User: What is the target?

Reply: It is the arginine repressor from Bacillota, a regulator of arginine metabolism, or possibly just one domain of it.

User: Here is the target sequence: MKLRRHEAIIDLVNNQDINTQEELMENLQKQGFKVTQATVSRDIKELRIFKALGKDGKYRYSTGGRNALDKTSGFESLFASSVEEVDSAENIVVIKTMTGMAQAVCMSLDNIDFENIVGTIAGDDTIFVLCRNLKATEEMLNKFRKLI

And the starting 74-residue minibinder: GFSEEAIAFFLKNGDSSKYKRIINIFYYEIKHLKERGLLENPEYKKVFELAIEVLGEIFDLPEDLLEELLKLVQ

Here is the predicted structure of the unmutated complex.
Amino acid sequence: MKLRRHEAIIDLVNNQDINTQEELMENLQKQGFKVTQATVSRDIKELRIFKALGKDGKYRYSTGGRNALDKTSGFESLFASSVEEVDSAENIVVIKTMTGMAQAVCMSLDNIDFENIVGTIAGDDTIFVLCRNLKATEEMLNKFRKLI
Amino acid sequence: GFSEEAIAFFLKNGDSSKYKRIINIFYYEIKHLKERGLLENPEYKKVFELAIEVLGEIFDLPEDLLEELLKLVQ
Repeated sequence: MKLRRHEAIIDLVNNQDINTQEELMENLQKQGFKVTQATVSRDIKELRIFKALGKDGKYRYSTGGRNALDKTSGFESLFASSVEEVDSAENIVVIKTMTGMAQAVCMSLDNIDFENIVGTIAGDDTIFVLCRNLKATEEMLNKFRKLI
Repeated sequence: GFSEEAIAFFLKNGDSSKYKRIINIFYYEIKHLKERGLLENPEYKKVFELAIEVLGEIFDLPEDLLEELLKLVQ
């Protein structure tokens, strides 16, 4: 039931010009789903659907990202899916990944251009992230640990 | 194998140094994972496909190159 409802929401968002949660709820009800506005609101959050400004100047729900937000969202998704451990020593944050994923994770990290990072090195399953100072190291460690 | 020839073709015909580094990384990772049998794991394959899609968007990879990389993981 929940999976079918989520598939219907994605289909509606991608194929129709829906601008409000009420419109989404009404369309789901037309398809036979018994949903409340609270259910729809929760589903939108779980599916990471957001309103984006279209080229025609109208807001609509979207499952796609924006340029800057896509980069950060992509990094976070890849990090959460592939990183197994994060630790630190002195000014270095150490990221352990699934075998073979370190280079890809490192490239996505480098593209975000965090101010607190001086440089990175990646092997097969390990990334060393050189941070500017101990405070920067703690900030980056906390940030990365929240993603796993 | 076929995947190595396809990647080498794009490396030869690519004009941008930004694509060259990304293609090299995926070429070596695809080869490495296949040699160890890791791409037979469906969950691992999904994570690798996600990596290709994420880096493809970040670095604006040509769509035909992205499609070839994703096919090679299948």

Where do they meet?

Reply: The binder's second and third helices rest on a largely helical surface, including the target's L78, M98, M101, A104 and M107. All structures and gains or losses in binding here are computed, with no measurement to confirm them. Swaps always refer to the binder, and each design is compared with the baseline, the best so far.

User: What does L38T/I58T do?

Reply: L38, in a loop, grazes the target's T99, while I58 in helix 3 lies against its S108 and N111. The predicted effect is neutral, so the starting design remains the baseline. T38 has no stable partner and T58 keeps only N111, suggesting some bulk can be spared at both positions.

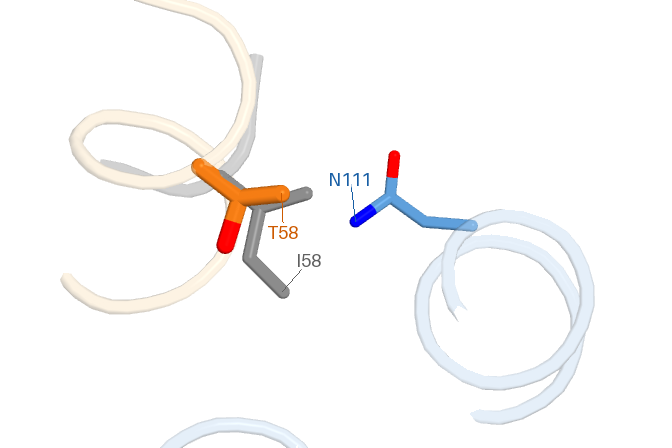
I58T beside target N111, with the old side chain gray, the new one orange and target residues blue. These views use one predicted model apiece and draw its polar contacts as dashes; the text follows the consensus of the predictions, so the two can differ.

User: And L38F/A51E?

Reply: Besides changing the same loop residue, this replaces A51, which sits against the target's L78 from helix 3. The design underperforms in silico and cannot be placed reliably. A charge beside leucine could be costly, though F38 may share the blame.

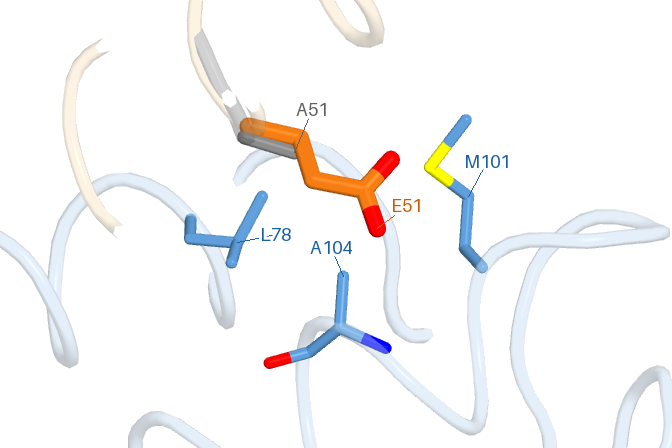
A51E laid onto the earlier pose, with target L78, M101 and A104.

User: How about E29N/V54T?

Reply: E29 in helix 2 touches the target's G100, near the like-charged D124. V54 in helix 3 covers its G74. The score is about level. N29 just brushes G100, and T54, shaped much like valine, still covers G74. Removing the charge brings no evident gain in this pairing.

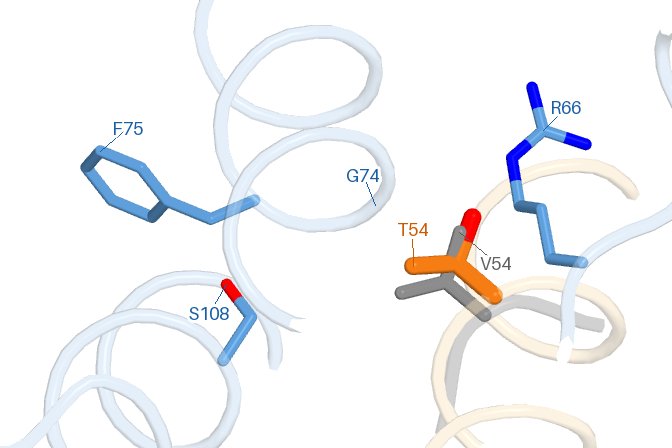
V54T among target R66, G74, F75 and S108.

User: What happens with F48M/L50Y?

Reply: In helix 3, F48 leans on the target's M101, and L50 skims its S77, L78 and S81. The pair is predicted to destabilize the complex. M48 keeps M101 and Y50 meets both serines, but despite gains elsewhere, the binder's A51, L55 and I58 lose the target's L78, M107 and S108, respectively. The helix may be seated less well.

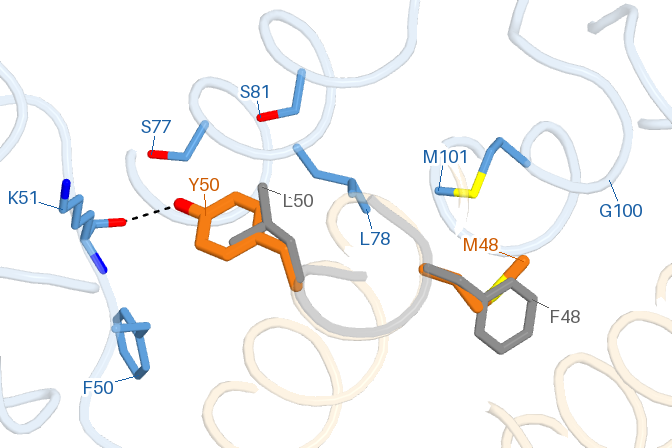
F48M/L50Y with target S77, L78, S81 and M101.

User: What about E43R/I58M?

Reply: E43 in helix 3 has no lasting contact, and I58 meets the target's S108 and N111. The predicted effect is positive, and both swaps enter the baseline. R43 hydrogen-bonds to the target's S81 backbone and lies along M98, while M58 adds K71 and F75 to its partners. Longer reach probably helps, though either swap could be responsible.

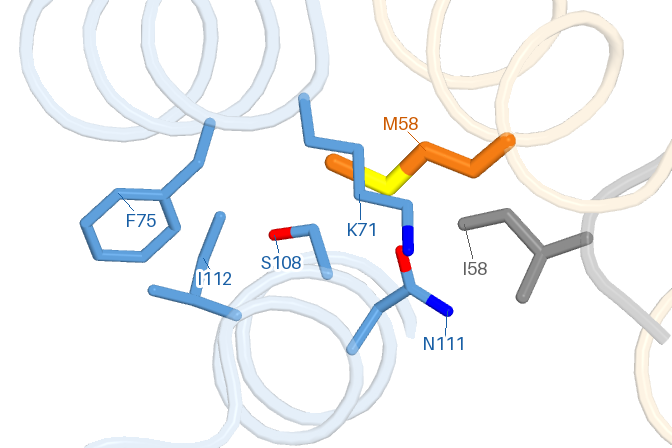
I58M with target K71, F75, S108 and N111.

User: How does L33Y/V47Y fare?

Reply: L33 in helix 2 grazes the target's T99. V47 in helix 3 nestles among its S81, S82, M98 and M101. This design is far inferior by the score, with no dependable pose. Tyrosine may be too large for valine's niche, although Y33 changes too.

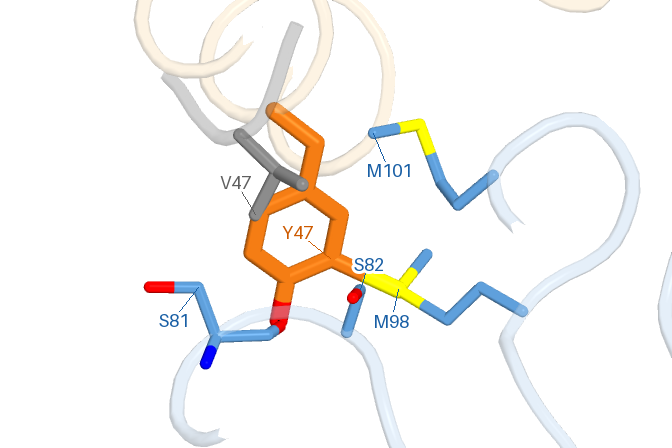
V47Y amid target S81, S82, M98 and M101.

User: And A8P/I25T?

Reply: A8 in helix 1 is off the interface, while I25 in helix 2 touches the target's Q103. Predicted binding hardly moves. P8 stays out of contact, and T25 meets Q103 and M107 as the binder's F59 loses M107. A smaller branched residue seems adequate at 25.

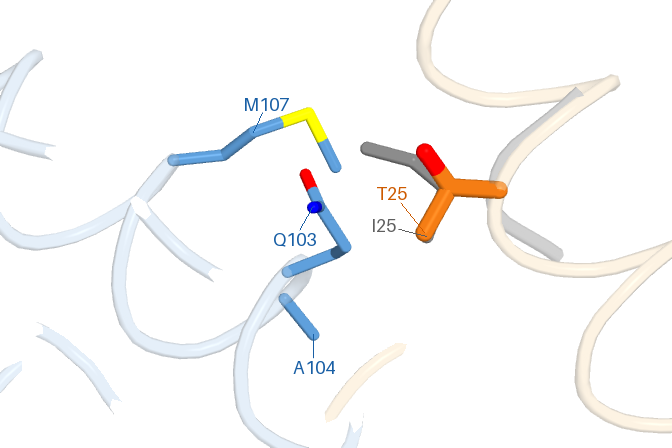
I25T near target Q103, A104 and M107.

User: What comes of I22S/A51M/M58S?

Reply: I22 in helix 2 rests on the target's M107, A51 on its L78, and M58 on its K71, F75, S108 and N111. The predicted effect is strongly negative, and the pose is uncertain. The serines remove hydrophobic surface while methionine may crowd position 51, but these effects cannot be separated.

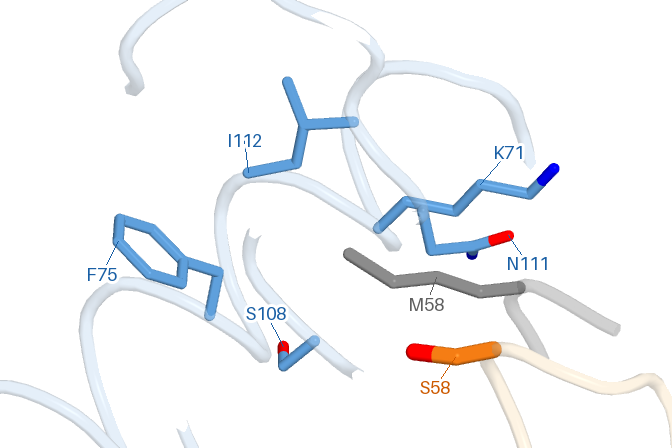
M58S with target K71, F75, S108 and N111.

User: What does F48T/L50F do?

Reply: F48 covers the target's G100 and M101, and L50 touches its S77. The design ties with the baseline in silico. T48 only brushes M101, while the binder's new F50 reaches S77 and S81. Its R21 and H32 gain polar links to the target's D110 and D124, perhaps offsetting lost packing. A ring at 48 appears dispensable here.

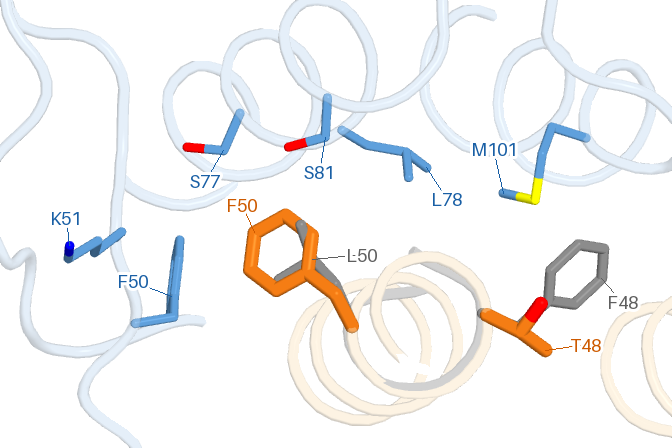
F48T/L50F beside target S77, S81 and M101.

User: How about V47P/L50Q?

Reply: V47 fills the niche at the target's S81, S82, M98 and M101, with L50 nearby on S77. The score marks this design as inferior. The pose shifts, and P47 keeps only the methionines, while Q50 hydrogen-bonds to S77 and S81. Proline may disturb helix 3 more than those bonds can repay.

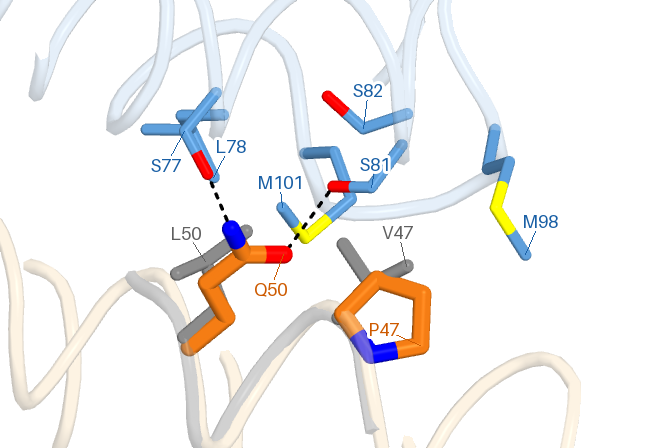
V47P/L50Q with target S77, S81, S82, M98 and M101.

User: And F26W/E29S/L50M?

Reply: F26 in helix 2 lies on the target's A104, E29 on its G100 near D124, and L50 on its S77. The complex is predicted to be about as stable as before. In a shifted pose, W26 adds Q103 and a hydrogen bond to the G100 backbone, S29 skims D124, and M50 adds L78. Contacts gained and lost elsewhere may cancel out.

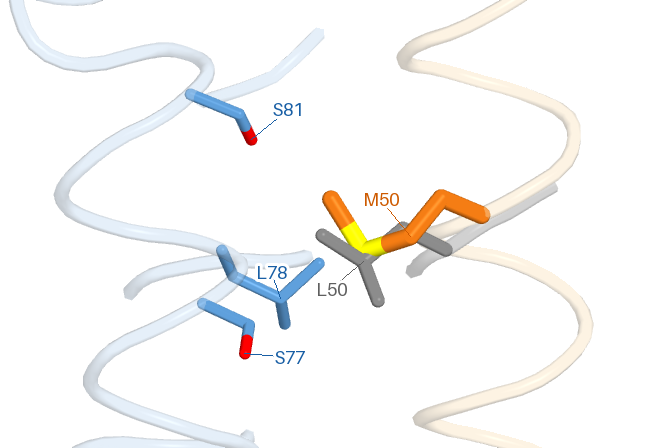
L50M next to target S77, L78 and S81.

User: What happens with L38H/A51T?

Reply: L38 grazes the target's T99, and A51 sits against its L78. The design underperforms badly in silico. H38 has no regular partner, and T51 touches L78 and M101, but the binder's F26, F48 and L55 lose the target's A104, G100 and M107, respectively. Every larger residue at 51 has accompanied a setback, so extra bulk may wedge the surfaces apart, though it is never tested alone.

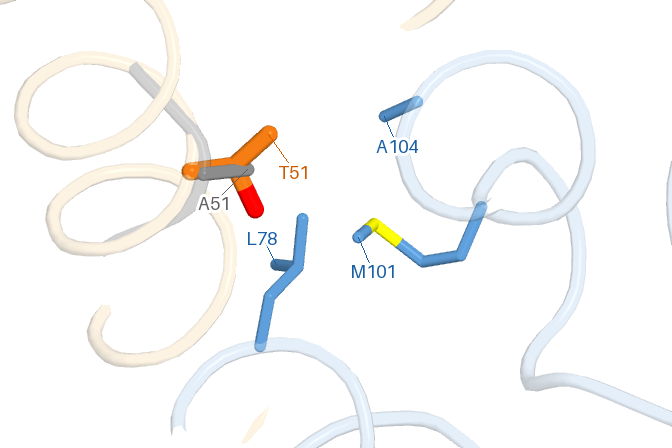
A51T with target L78, M101 and A104.

User: What about L33A/L66Y?

Reply: L33 has only a glancing contact with the target's T99, and L66 in helix 4 has no consistent one. The predicted effect is negligible. A33 lets go, and Y66 brushes the target's R66. The pose shifts and the binder's R21 and R36 form salt bridges to the target's D110 and D124, without net benefit. Both swapped positions look peripheral in this pose.

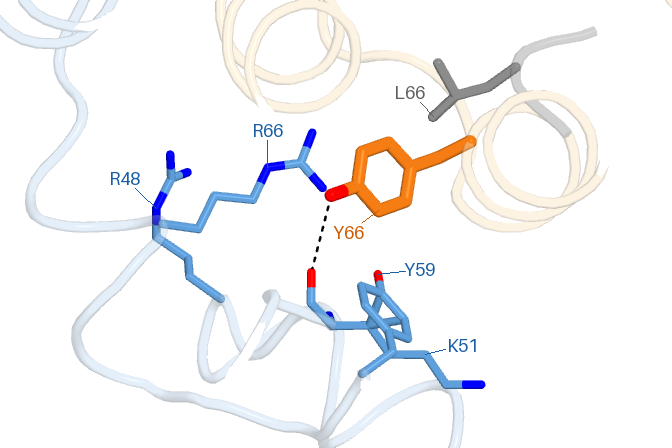
L66Y near target R48, K51, Y59 and R66.

User: How does L55S/M58S fare?

Reply: L55 in helix 3 spans the target's A104, M107 and S108, and M58 spans its K71, F75, S108 and N111. The pair is predicted to destabilize the complex severely, and no trustworthy pose emerges. Two small polar residues probably leave this hydrophobic patch poorly covered.

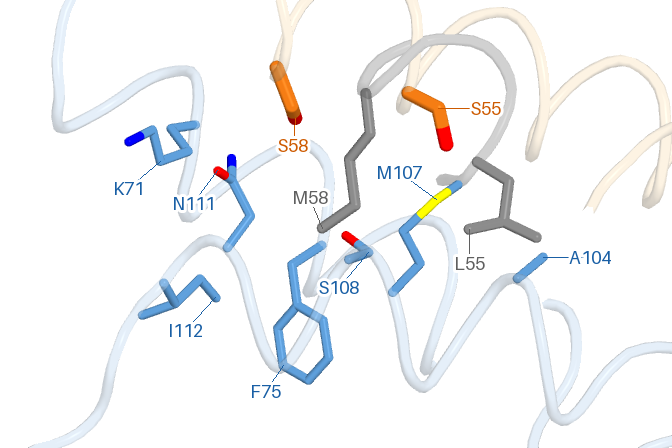
L55S/M58S facing target F75, A104, M107, S108 and N111.

User: And E53N/L55A?

Reply: E53 in helix 3 has no settled partner, while L55 covers the target's A104, M107 and S108. This design outperforms the baseline in silico and replaces it. The pose shifts, with N53 lying against the target's F50 and K51 and hydrogen-bonding to the K51 backbone. A55 only skims the target's M107, but the binder's I25 and F26 now reach it, and R21 pairs with the target's D110. Alanine may allow this reseating, so the previous loss need not mean that 55 requires bulk.

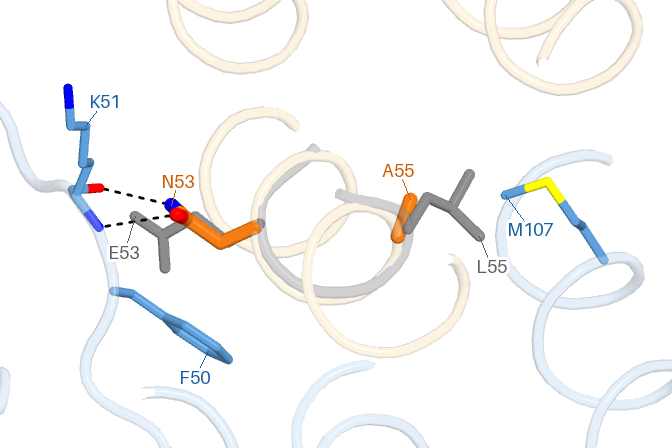
E53N/L55A with target F50, K51 and M107.

User: What does I22V/E29D/E49D do?

Reply: I22 rests on the target's M107, and E29 on its G100 near D124. E49 in helix 3 lies against the target's Y59 and hydrogen-bonds to it. The predicted effect is negative. V22 keeps M107 and D29 brushes G100 and Q103, but D49 loses Y59, and the binder's N53 loses the target's F50 and K51 backbone. Aspartate may be too short at 49, though three residues shrink together.

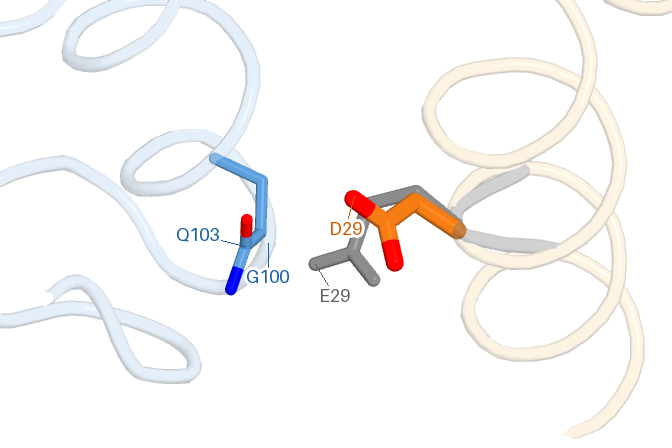
E29D beside target G100 and Q103.

User: How about F26S/D60N?

Reply: F26 covers the target's A104 and M107, while D60, in a loop, forms a salt bridge with its K45. By the score, the design is much inferior. S26 loses its partners, N60 merely skims the target's R66, and the binder's E49 releases the target's Y59. Losing either the aromatic packing or the charge pair could explain it.

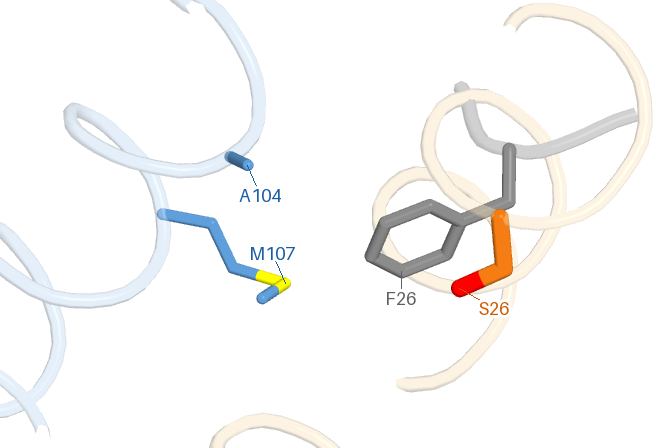
F26S opposite target A104 and M107.

User: What comes of V54M/F59Y/D60L?

Reply: V54 touches the target's F50 and G74, the binder's F59 meets the target's M107 and N111, and D60 pairs with its K45. A large destabilization is predicted, with no reliable placement. Leucine cannot form the salt bridge, and the larger residues at 54 and 59 may crowd their neighbors. Any of them could be at fault.

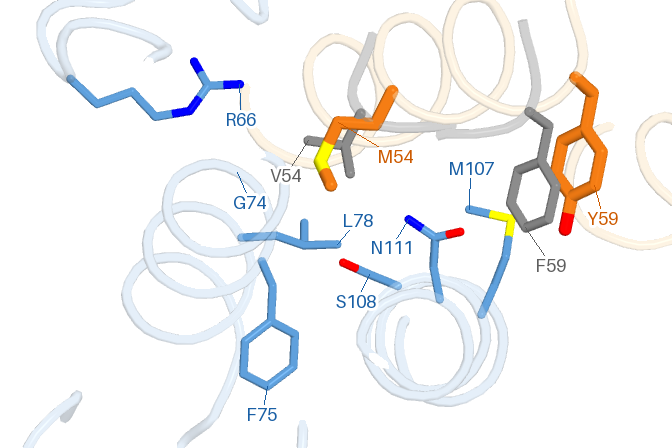
V54M/F59Y with target G74, M107 and N111.

User: And E29S/E57Q/E67D?

Reply: E29 touches the target's G100 near D124. E57 in helix 3 lies against its K45, R48 and F50, with a salt bridge to R48, and E67 in helix 4 grazes its K51. The trio is predicted to stabilize the complex and becomes the baseline.

Q57 gives up that salt bridge but hydrogen-bonds to the target's I44 and I49 backbone, while its own backbone bonds to K45. Unlike glutamate, its amide can donate hydrogen bonds. D67 forms a salt bridge with the target's K51, which the binder's E63 and L66 now touch too. S29 only brushes G100 and appeared earlier in a neutral design, so the other swaps are likelier contributors.

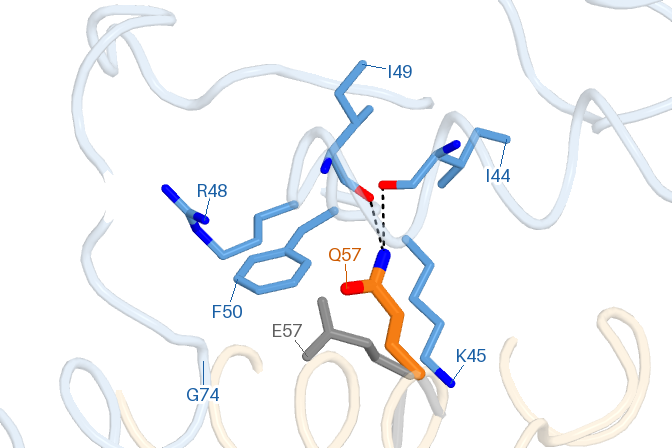
E57Q with target I44, K45, R48, I49 and F50.

User: Which design is best overall?

Reply: The one carrying E29S/E43R/E53N/L55A/E57Q/I58M/E67D. It far outperforms the start in silico, with a confidently modelled interface.

Its sequence is: GFSEEAIAFFLKNGDSSKYKRIINIFYYSIKHLKERGLLENPRYKKVFELAINVAGQMFDLPEDLLDELLKLVQ

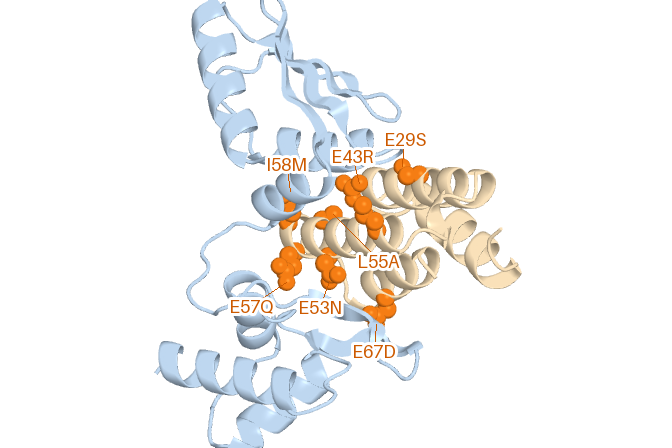
The final complex, with the target pale blue, the binder pale orange and side chains that differ from the start as orange spheres.

User: What does this target want from a binder?

Reply: The predictions favor a close hydrophobic fit with polar links around it, although the grouped swaps leave individual credit uncertain. The binder's I22, I25, F26 and F59 surround the target's M107, with a large aromatic preferred at 26. Compact V47 sits by the target's M98 and M101, tiny A51 against its L78, and V54 over its G74. Methionine suits 58, beside the target's S108 and N111, while alanine suffices at 55 alongside N53.

For polar contacts, they favor amides at 53 and 57 to meet the target's backbone, glutamate at 49 for its Y59, and acids at 60, 63 and 67 for its K45 and K51. Arginines at 21 and 36 pair with the target's D110 and D124, and R43 lies along its M98.

The designs that fare worse in the predictions argue against enlarging 51, putting tyrosine or proline at 47, using serine at 26 or 58, shortening 49, or removing the charge at 60.